Tuning a minibinder against a cyanobacterial protein

The target is the tetrapyrrole biosynthesis glutamyl-tRNA reductase dimerisation domain-containing protein from Cyanophyceae.

Target sequence: MDDLKAVVAQNQESRRRIAQEAEGLLEEESEAFDVWLRSLETVTTISCLRDKIETIREQELEKALSRLGSEFAEKHQEVIEALTRGIVNKILHDPMVQLRAQQDVEARRRCMQTLQMLFNLDVEELFS

Starting minibinder sequence: MSYEEARREIRELAERELGDEDLTEAFLDSFDESYRELGPSSLGRIFALIAAAIPELGARRRR

All structures and binding effects described here come from computer prediction, not laboratory measurement.

The first step makes two swaps in the binder, Phe27 to Val and Glu56 to Ala, and the predicted effect is negative. In the starting design, Phe27 on helix 2 rests against the target's Leu40 and Val43, while Glu56 on helix 3 meets the target's Leu126. The variant cannot be placed reliably, so its contacts are unknown, and neither swap can be singled out. The starting design remains the parent sequence, on which the next step builds.

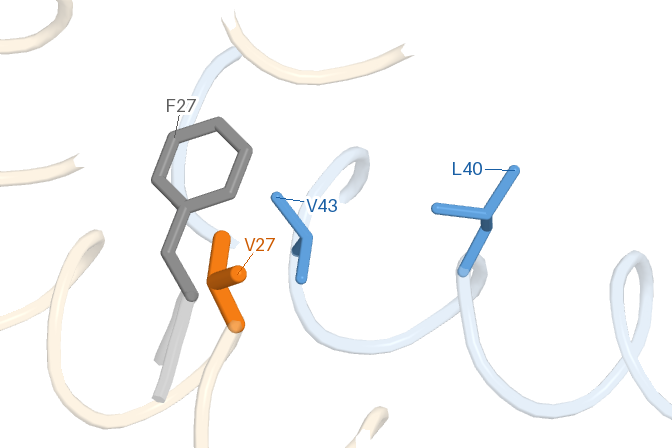
Phe27 to Val beside the target's Leu40 and Val43, with the old side chain gray, the new one orange and target residues blue. Only one of the repeated predictions is pictured each time, with dashes for its possible hydrogen bonds; a bond that most other predictions lack is treated as absent in the text.

Next come Leu38 to Asn and Ala48 to Tyr. Predicted affinity is about the same. Leu38 on helix 2 lies against the target's Glu29 and Ala32, and Ala48 on helix 3 grazes the target's Glu21. The new complex is too uncertain to show what the replacements do, and neither is kept.

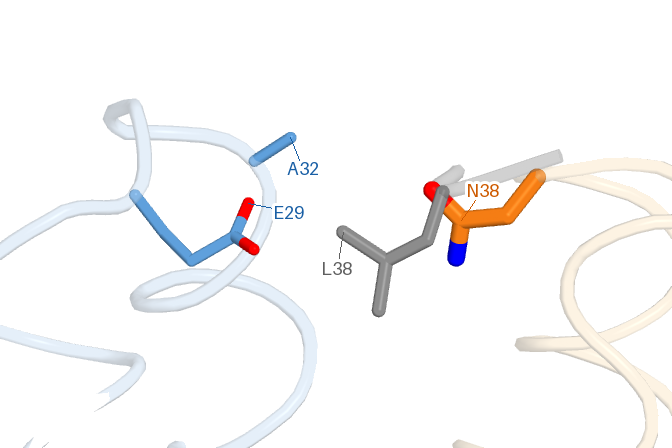
Leu38 to Asn, with the target's Glu29 and Ala32.

Swapping Leu23 to Ile on helix 2 gives higher predicted affinity. Leucine touches the target's Val43, Ile46 and Ser47, whereas isoleucine, which branches closer to the backbone, keeps only Ser47. The binder's Arg60 and Arg61 also lose hydrogen bonds to the target backbone. These contacts do not explain the gain, but Ile23 joins the parent sequence.

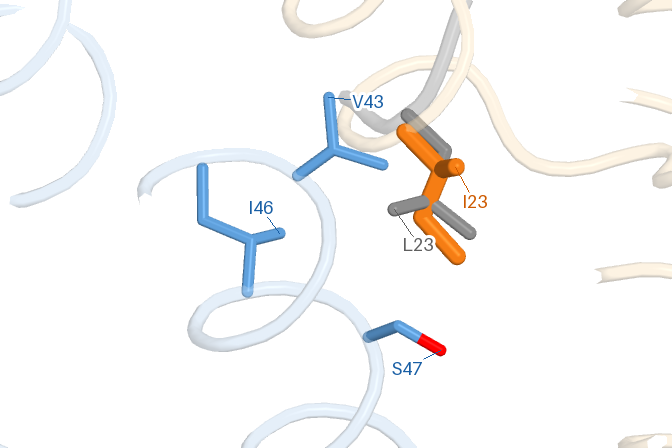
Leu23 to Ile, with the target's Val43, Ile46 and Ser47.

For Ile50 to Gln on helix 3, the predicted effect is positive. Isoleucine presses on the target's Trp36, while glutamine only brushes it. Elsewhere, binder Ser30 reaches target Leu40, and binder Arg60 regains its hydrogen bond to the backbone of target Leu126. A flexible, polar side chain here may let the helices settle more comfortably. Gln50 is kept.

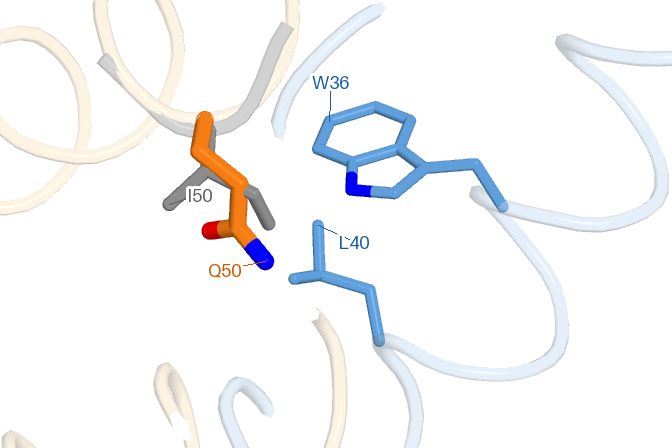
Ile50 to Gln near the target's Trp36 and Leu40.

The next step pairs Asp22 to Tyr with Ser34 to Val, both on helix 2, and predicted affinity is higher. Position 22 gives up salt bridges to the target's Arg50 and Arg100, laying a ring against the target's Arg50 and Met96. Position 34 trades a hydrogen bond to target Ser39 for packing on target Val35 and Trp36. Covering greasy surface plausibly helps, though the credit cannot be divided. Both swaps carry forward.

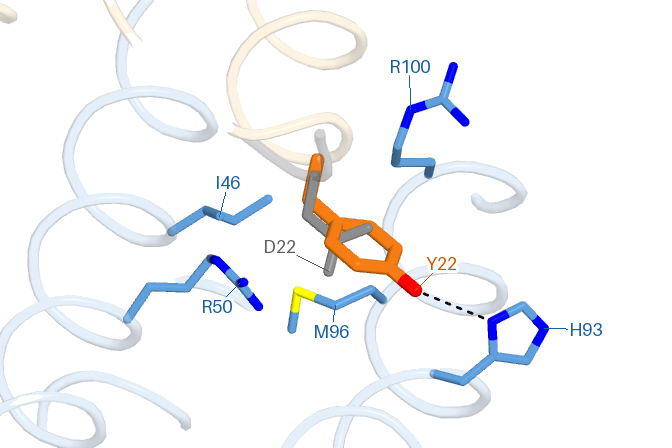
Asp22 to Tyr among the target's Arg50, Met96 and Arg100.

Ala52 to Ile, on helix 3, leaves predicted affinity essentially unchanged. Alanine only skims the target's Ile18 and Phe127, and the larger isoleucine makes firmer contact with that phenylalanine. This extra hydrophobic contact seems insufficient by itself, and the parent sequence keeps alanine.

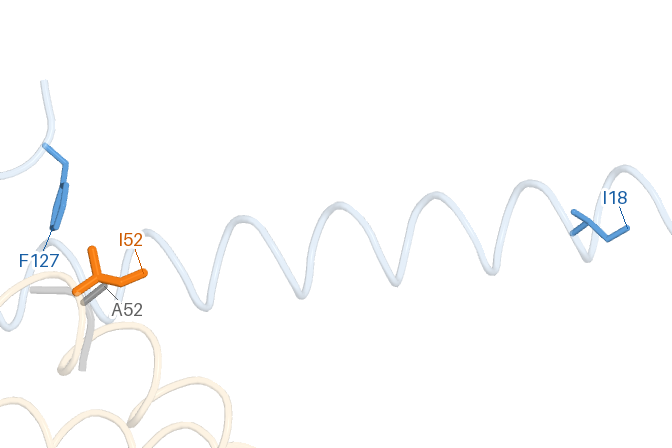
Ala52 to Ile, with the target's Ile18 and Phe127.

With Ala59 to His, late in helix 3, the predicted effect is negative. Alanine lightly touches the target's Asn11, but histidine finds no lasting partner, and the binder's neighboring Arg60 stops packing against target Glu124. The bulky ring may disturb that neighbor. The swap is dropped.

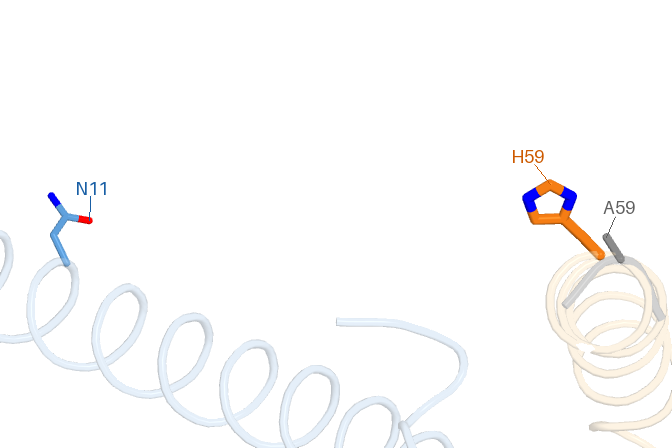
Ala59 to His near the target's Asn11.

Tyr22 to Gln and Arg60 to Met together lower predicted affinity. Gln22 still touches the target's Arg50 and Met96. On helix 3, Met60 lies against the target's Glu124 and Leu126, but cannot reproduce arginine's salt bridge to target Glu124 or its hydrogen bonds to the backbone of target Glu124 and Glu125. That loss is a plausible cause, although removing the tyrosine ring may matter too. Neither swap stays.

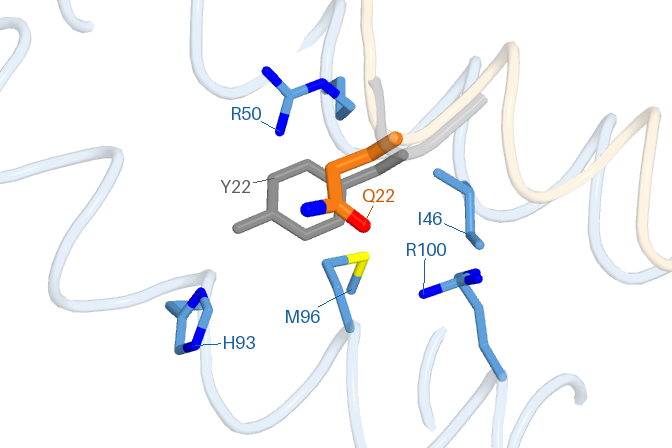
Tyr22 to Gln among the target's Arg50, Met96 and Arg100.

The following step combines Asp20 to His, Tyr22 to Met and Glu33 to Tyr. Predicted affinity is far lower. In the parent sequence, the loop residue Asp20 pairs with target Arg50, Tyr22 leans on the same arginine, and Glu33 on helix 2 pairs with target Arg108. Removing both acids may be costly, but there is no trustworthy placement of the variant to check. All three swaps are discarded.

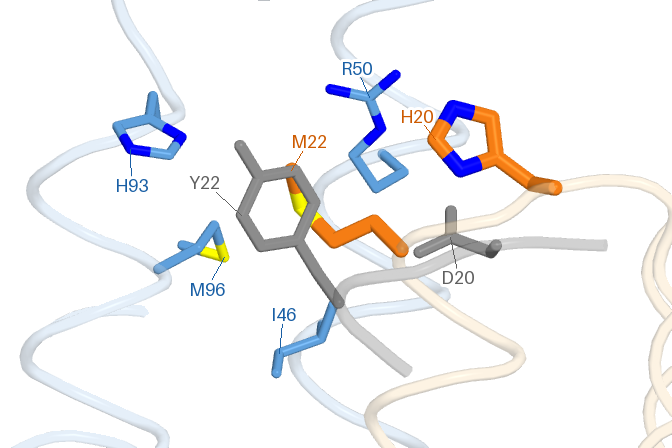
Tyr22 to Met and Asp20 to His, with the target's Ile46, Arg50, His93 and Met96.

Changing Arg61 to Gln on helix 3 has a negative predicted effect. Arginine hydrogen bonds to the target's Ser47 and forms a salt bridge with its Asp51. Glutamine hydrogen bonds to both, but carries no charge. New packing by the binder's Leu49 and Pro55 does not compensate, which suggests that the charge pair matters. Arg61 stays.

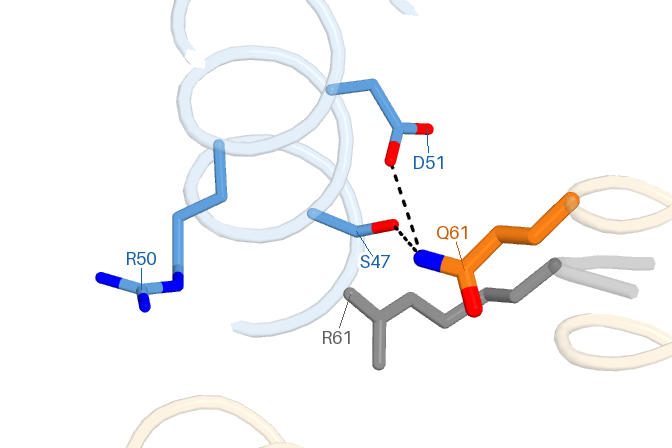
Arg61 to Gln beside the target's Ser47, Arg50 and Asp51.

For Glu37 to Arg with Arg60 to Ala, the predicted effect is strongly negative. Position 37 on helix 2 still touches target Val35, but now brings a positive charge near target Arg38. Ala60 is too short to keep arginine's hold on the target's Glu124 and Glu125. Repulsion and lost bonds could both contribute, and the parent sequence stands.

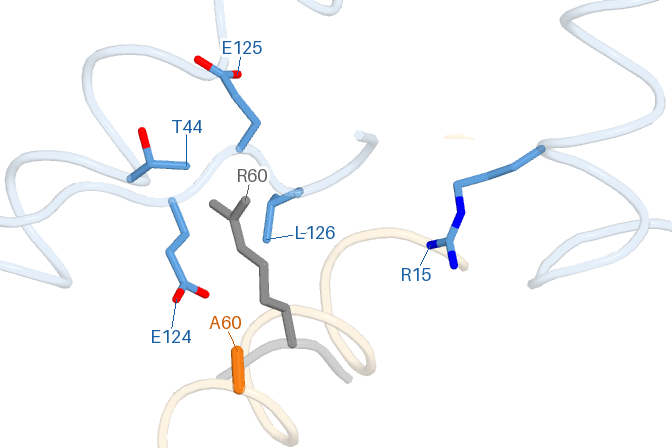
Arg60 to Ala, with the target's Glu124, Glu125 and Leu126.

Glu33 to Tyr comes next with Ala52 to Met, and the predicted effect is roughly neutral. Tyr33 loses the salt bridge to target Arg108 but spreads across the target's Val35, Ser39 and Val105. Met52 hardly reaches target Phe127. The ring's packing may make up for the lost charge pair, though the two swaps are not separated here. Neither is adopted.

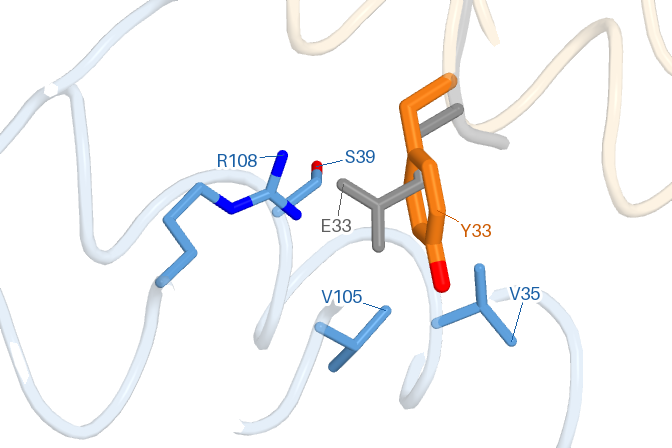
Glu33 to Tyr among the target's Val35, Ser39, Val105 and Arg108.

When the only swap is Glu33 to Gln, predicted affinity is lower. The salt bridge to target Arg108 becomes a hydrogen bond, and packing on target Ser39 disappears. Glutamine seems to surrender the charge without offering tyrosine's broad surface in return. Glu33 remains.

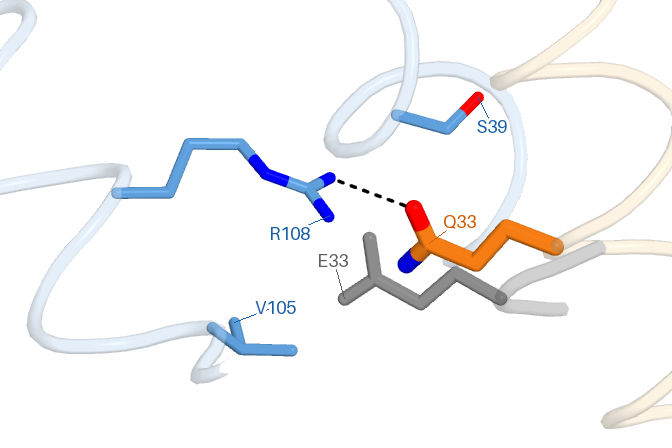
Glu33 to Gln, with the target's Ser39, Val105 and Arg108.

Ala52 to Ile and Pro55 to Arg, both on helix 3, have a positive predicted effect. Ile52 again rests on target Phe127, while position 55 has no steady partner before or after. Binder Gln50 gains a hydrogen bond to target Trp36, and binder Ala53 reaches target Leu40. Since Ile52 alone makes little difference, the swap at 55 appears to matter, perhaps because removing proline lets the helix form more regularly. Both enter the parent sequence.

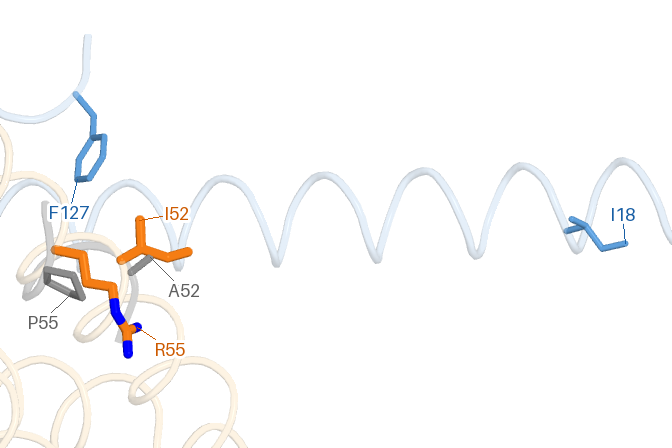
Ala52 to Ile and Pro55 to Arg, with the target's Ile18 and Phe127.

Another step brings Ile10 to Val, Asp29 to Ala and Glu56 to Ala. Predicted affinity is higher. Position 10 on helix 1 stays out of the interface. Ala29 on helix 2 gives up a salt bridge to target Arg100, while its backbone hydrogen bonds to target Arg108. Ala56 keeps target Phe127 and adds target Leu126, hydrophobic neighbors that may suit it better than they suit glutamate.

The binder's Tyr22 also reaches target Asn89, and binder Ala26 meets target Thr42 and Ile46. All three swaps are kept, with their separate contributions unknown. Ala56 also appears in the first step's losing pair, so a combined result need not condemn each member.

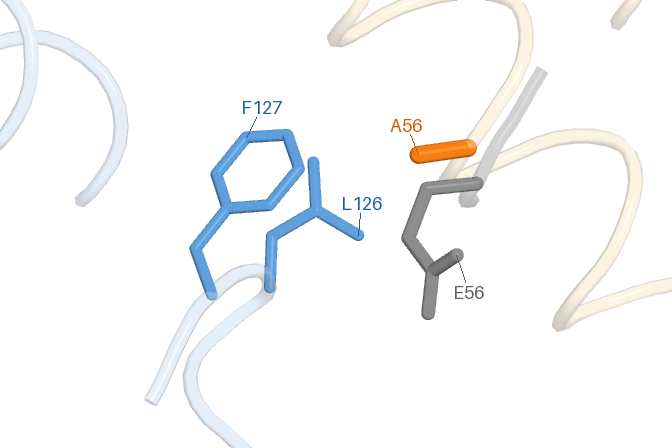
Glu56 to Ala beside the target's Leu126 and Phe127.

With Leu57 to Ile and Arg60 to Tyr, predicted affinity is much lower. Leu57 on helix 3 sits against the target's Ser47 and Leu126, whereas isoleucine merely grazes the target's Val43 and Ser47. Tyr60 touches target Glu125 and Leu126 but loses arginine's salt bridge and backbone hydrogen bonds. Either loss could be responsible, and both swaps are dropped.

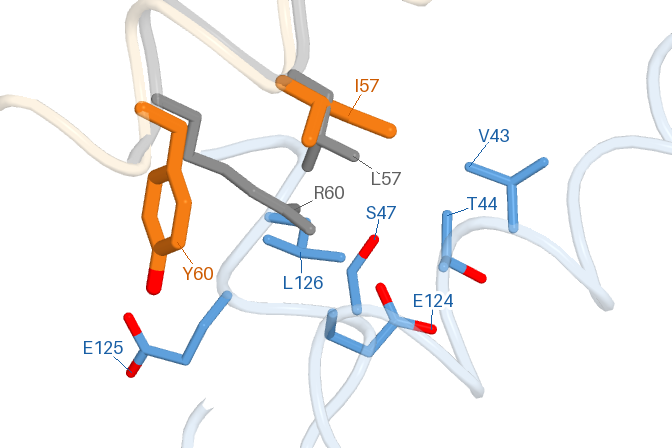
Arg60 to Tyr and Leu57 to Ile, with the target's Val43, Ser47, Glu124, Glu125 and Leu126.

The predicted effect of Ala26 to Asp, Glu37 to Gln and Ala53 to Lys is strongly negative. Ala26 nestles against the target's Thr42, Val43 and Ile46, Glu37 touches its Val35, and Ala53 fits among its Trp36, Leu40 and Phe127. Larger, charged side chains probably suit the two mostly nonpolar alanine sites poorly, but the variant yields no dependable complex to confirm this. None is kept.

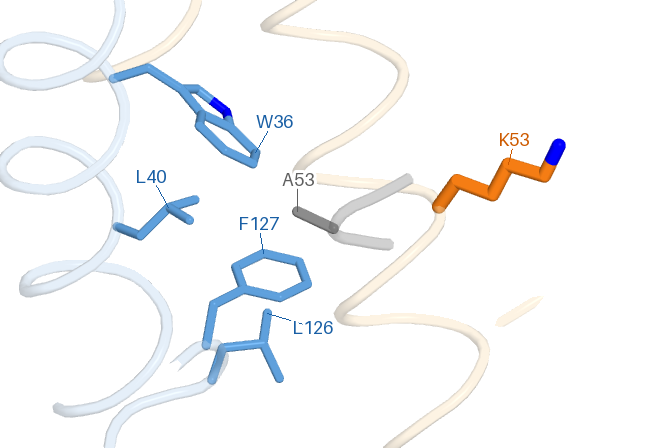
Ala53 to Lys, overlaid on the parent sequence's pose, with the target's Trp36, Leu40, Leu126 and Phe127.

Ile23 to Val and Glu25 to Asp, on helix 2, give far lower predicted affinity. In the parent sequence, Ile23 touches the target's Ser47 and Arg50, and Glu25 lies along its Met96 and Arg100. Each swap preserves the chemistry but removes a carbon, so reach may matter, although the variant's position is too uncertain to tell. The parent sequence is unchanged.

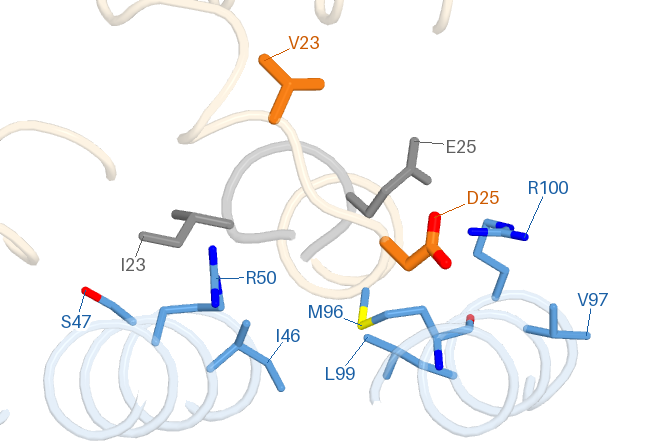
Ile23 to Val and Glu25 to Asp, overlaid on the parent sequence's pose, with the target's Ser47, Arg50, Met96 and Arg100.

Swapping Leu57 to Lys has a large negative predicted effect. Lysine keeps contact with target Leu126 and gains a salt bridge to target Asp51, but leaves target Ser47. Binder Ala53 also loses target Phe127, and binder Arg60 loses its hydrogen bond to the backbone of target Glu124. The new charge pair apparently cannot replace leucine's fit, and Leu57 stays.

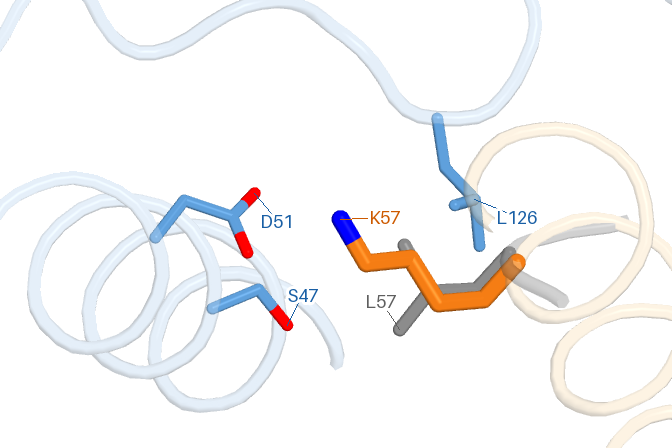
Leu57 to Lys, with the old binder overlaid on the new pose, near the target's Ser47, Asp51 and Leu126.

The best design overall carries Val10, Tyr22, Ile23, Ala29, Val34, Gln50, Ile52, Arg55 and Ala56. Its predicted affinity is far higher than the starting design's, and its interface is modelled with confidence.

Final sequence: MSYEEARREVRELAERELGDEYITEAFLASFDEVYRELGPSSLGRIFALQAIAIRALGARRRR

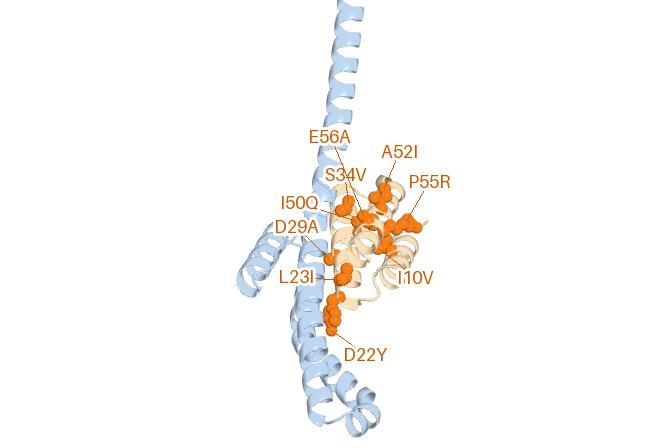
The final complex, with the target pale blue, the binder pale orange and side chains that differ from the start as orange spheres.

Against this target, the predictions favor a binder whose helices 2 and 3 present a closely fitting, largely nonpolar face. That means small residues at binder positions 26 and 53, against the target's Val43 and Trp36 respectively, and leucine at 57 against its Ser47 and Leu126. Isoleucine at 23 and glutamine at 50 each help as single swaps. The binder's Tyr22, Ala29, Val34, Ile52 and Ala56 are supported only in combinations, as is replacing Pro55.

Around that face, the predictions favor matched charges: binder Arg60 at the target's Glu124 and nearby backbone, binder Arg61 at target Asp51, and binder Glu33 at target Arg108, where tyrosine may also be tolerated. Binder Asp20 at target Arg50 fits the pattern, though it is never changed alone. The predictions disfavor glutamine at binder positions 33 and 61, lysine at 57 and histidine at 59. With less certainty, because the swaps come in groups, they also argue against replacing Arg60, placing charges at 26 and 53 or a positive charge at 37, and shortening the side chains at 23, 25 and 27.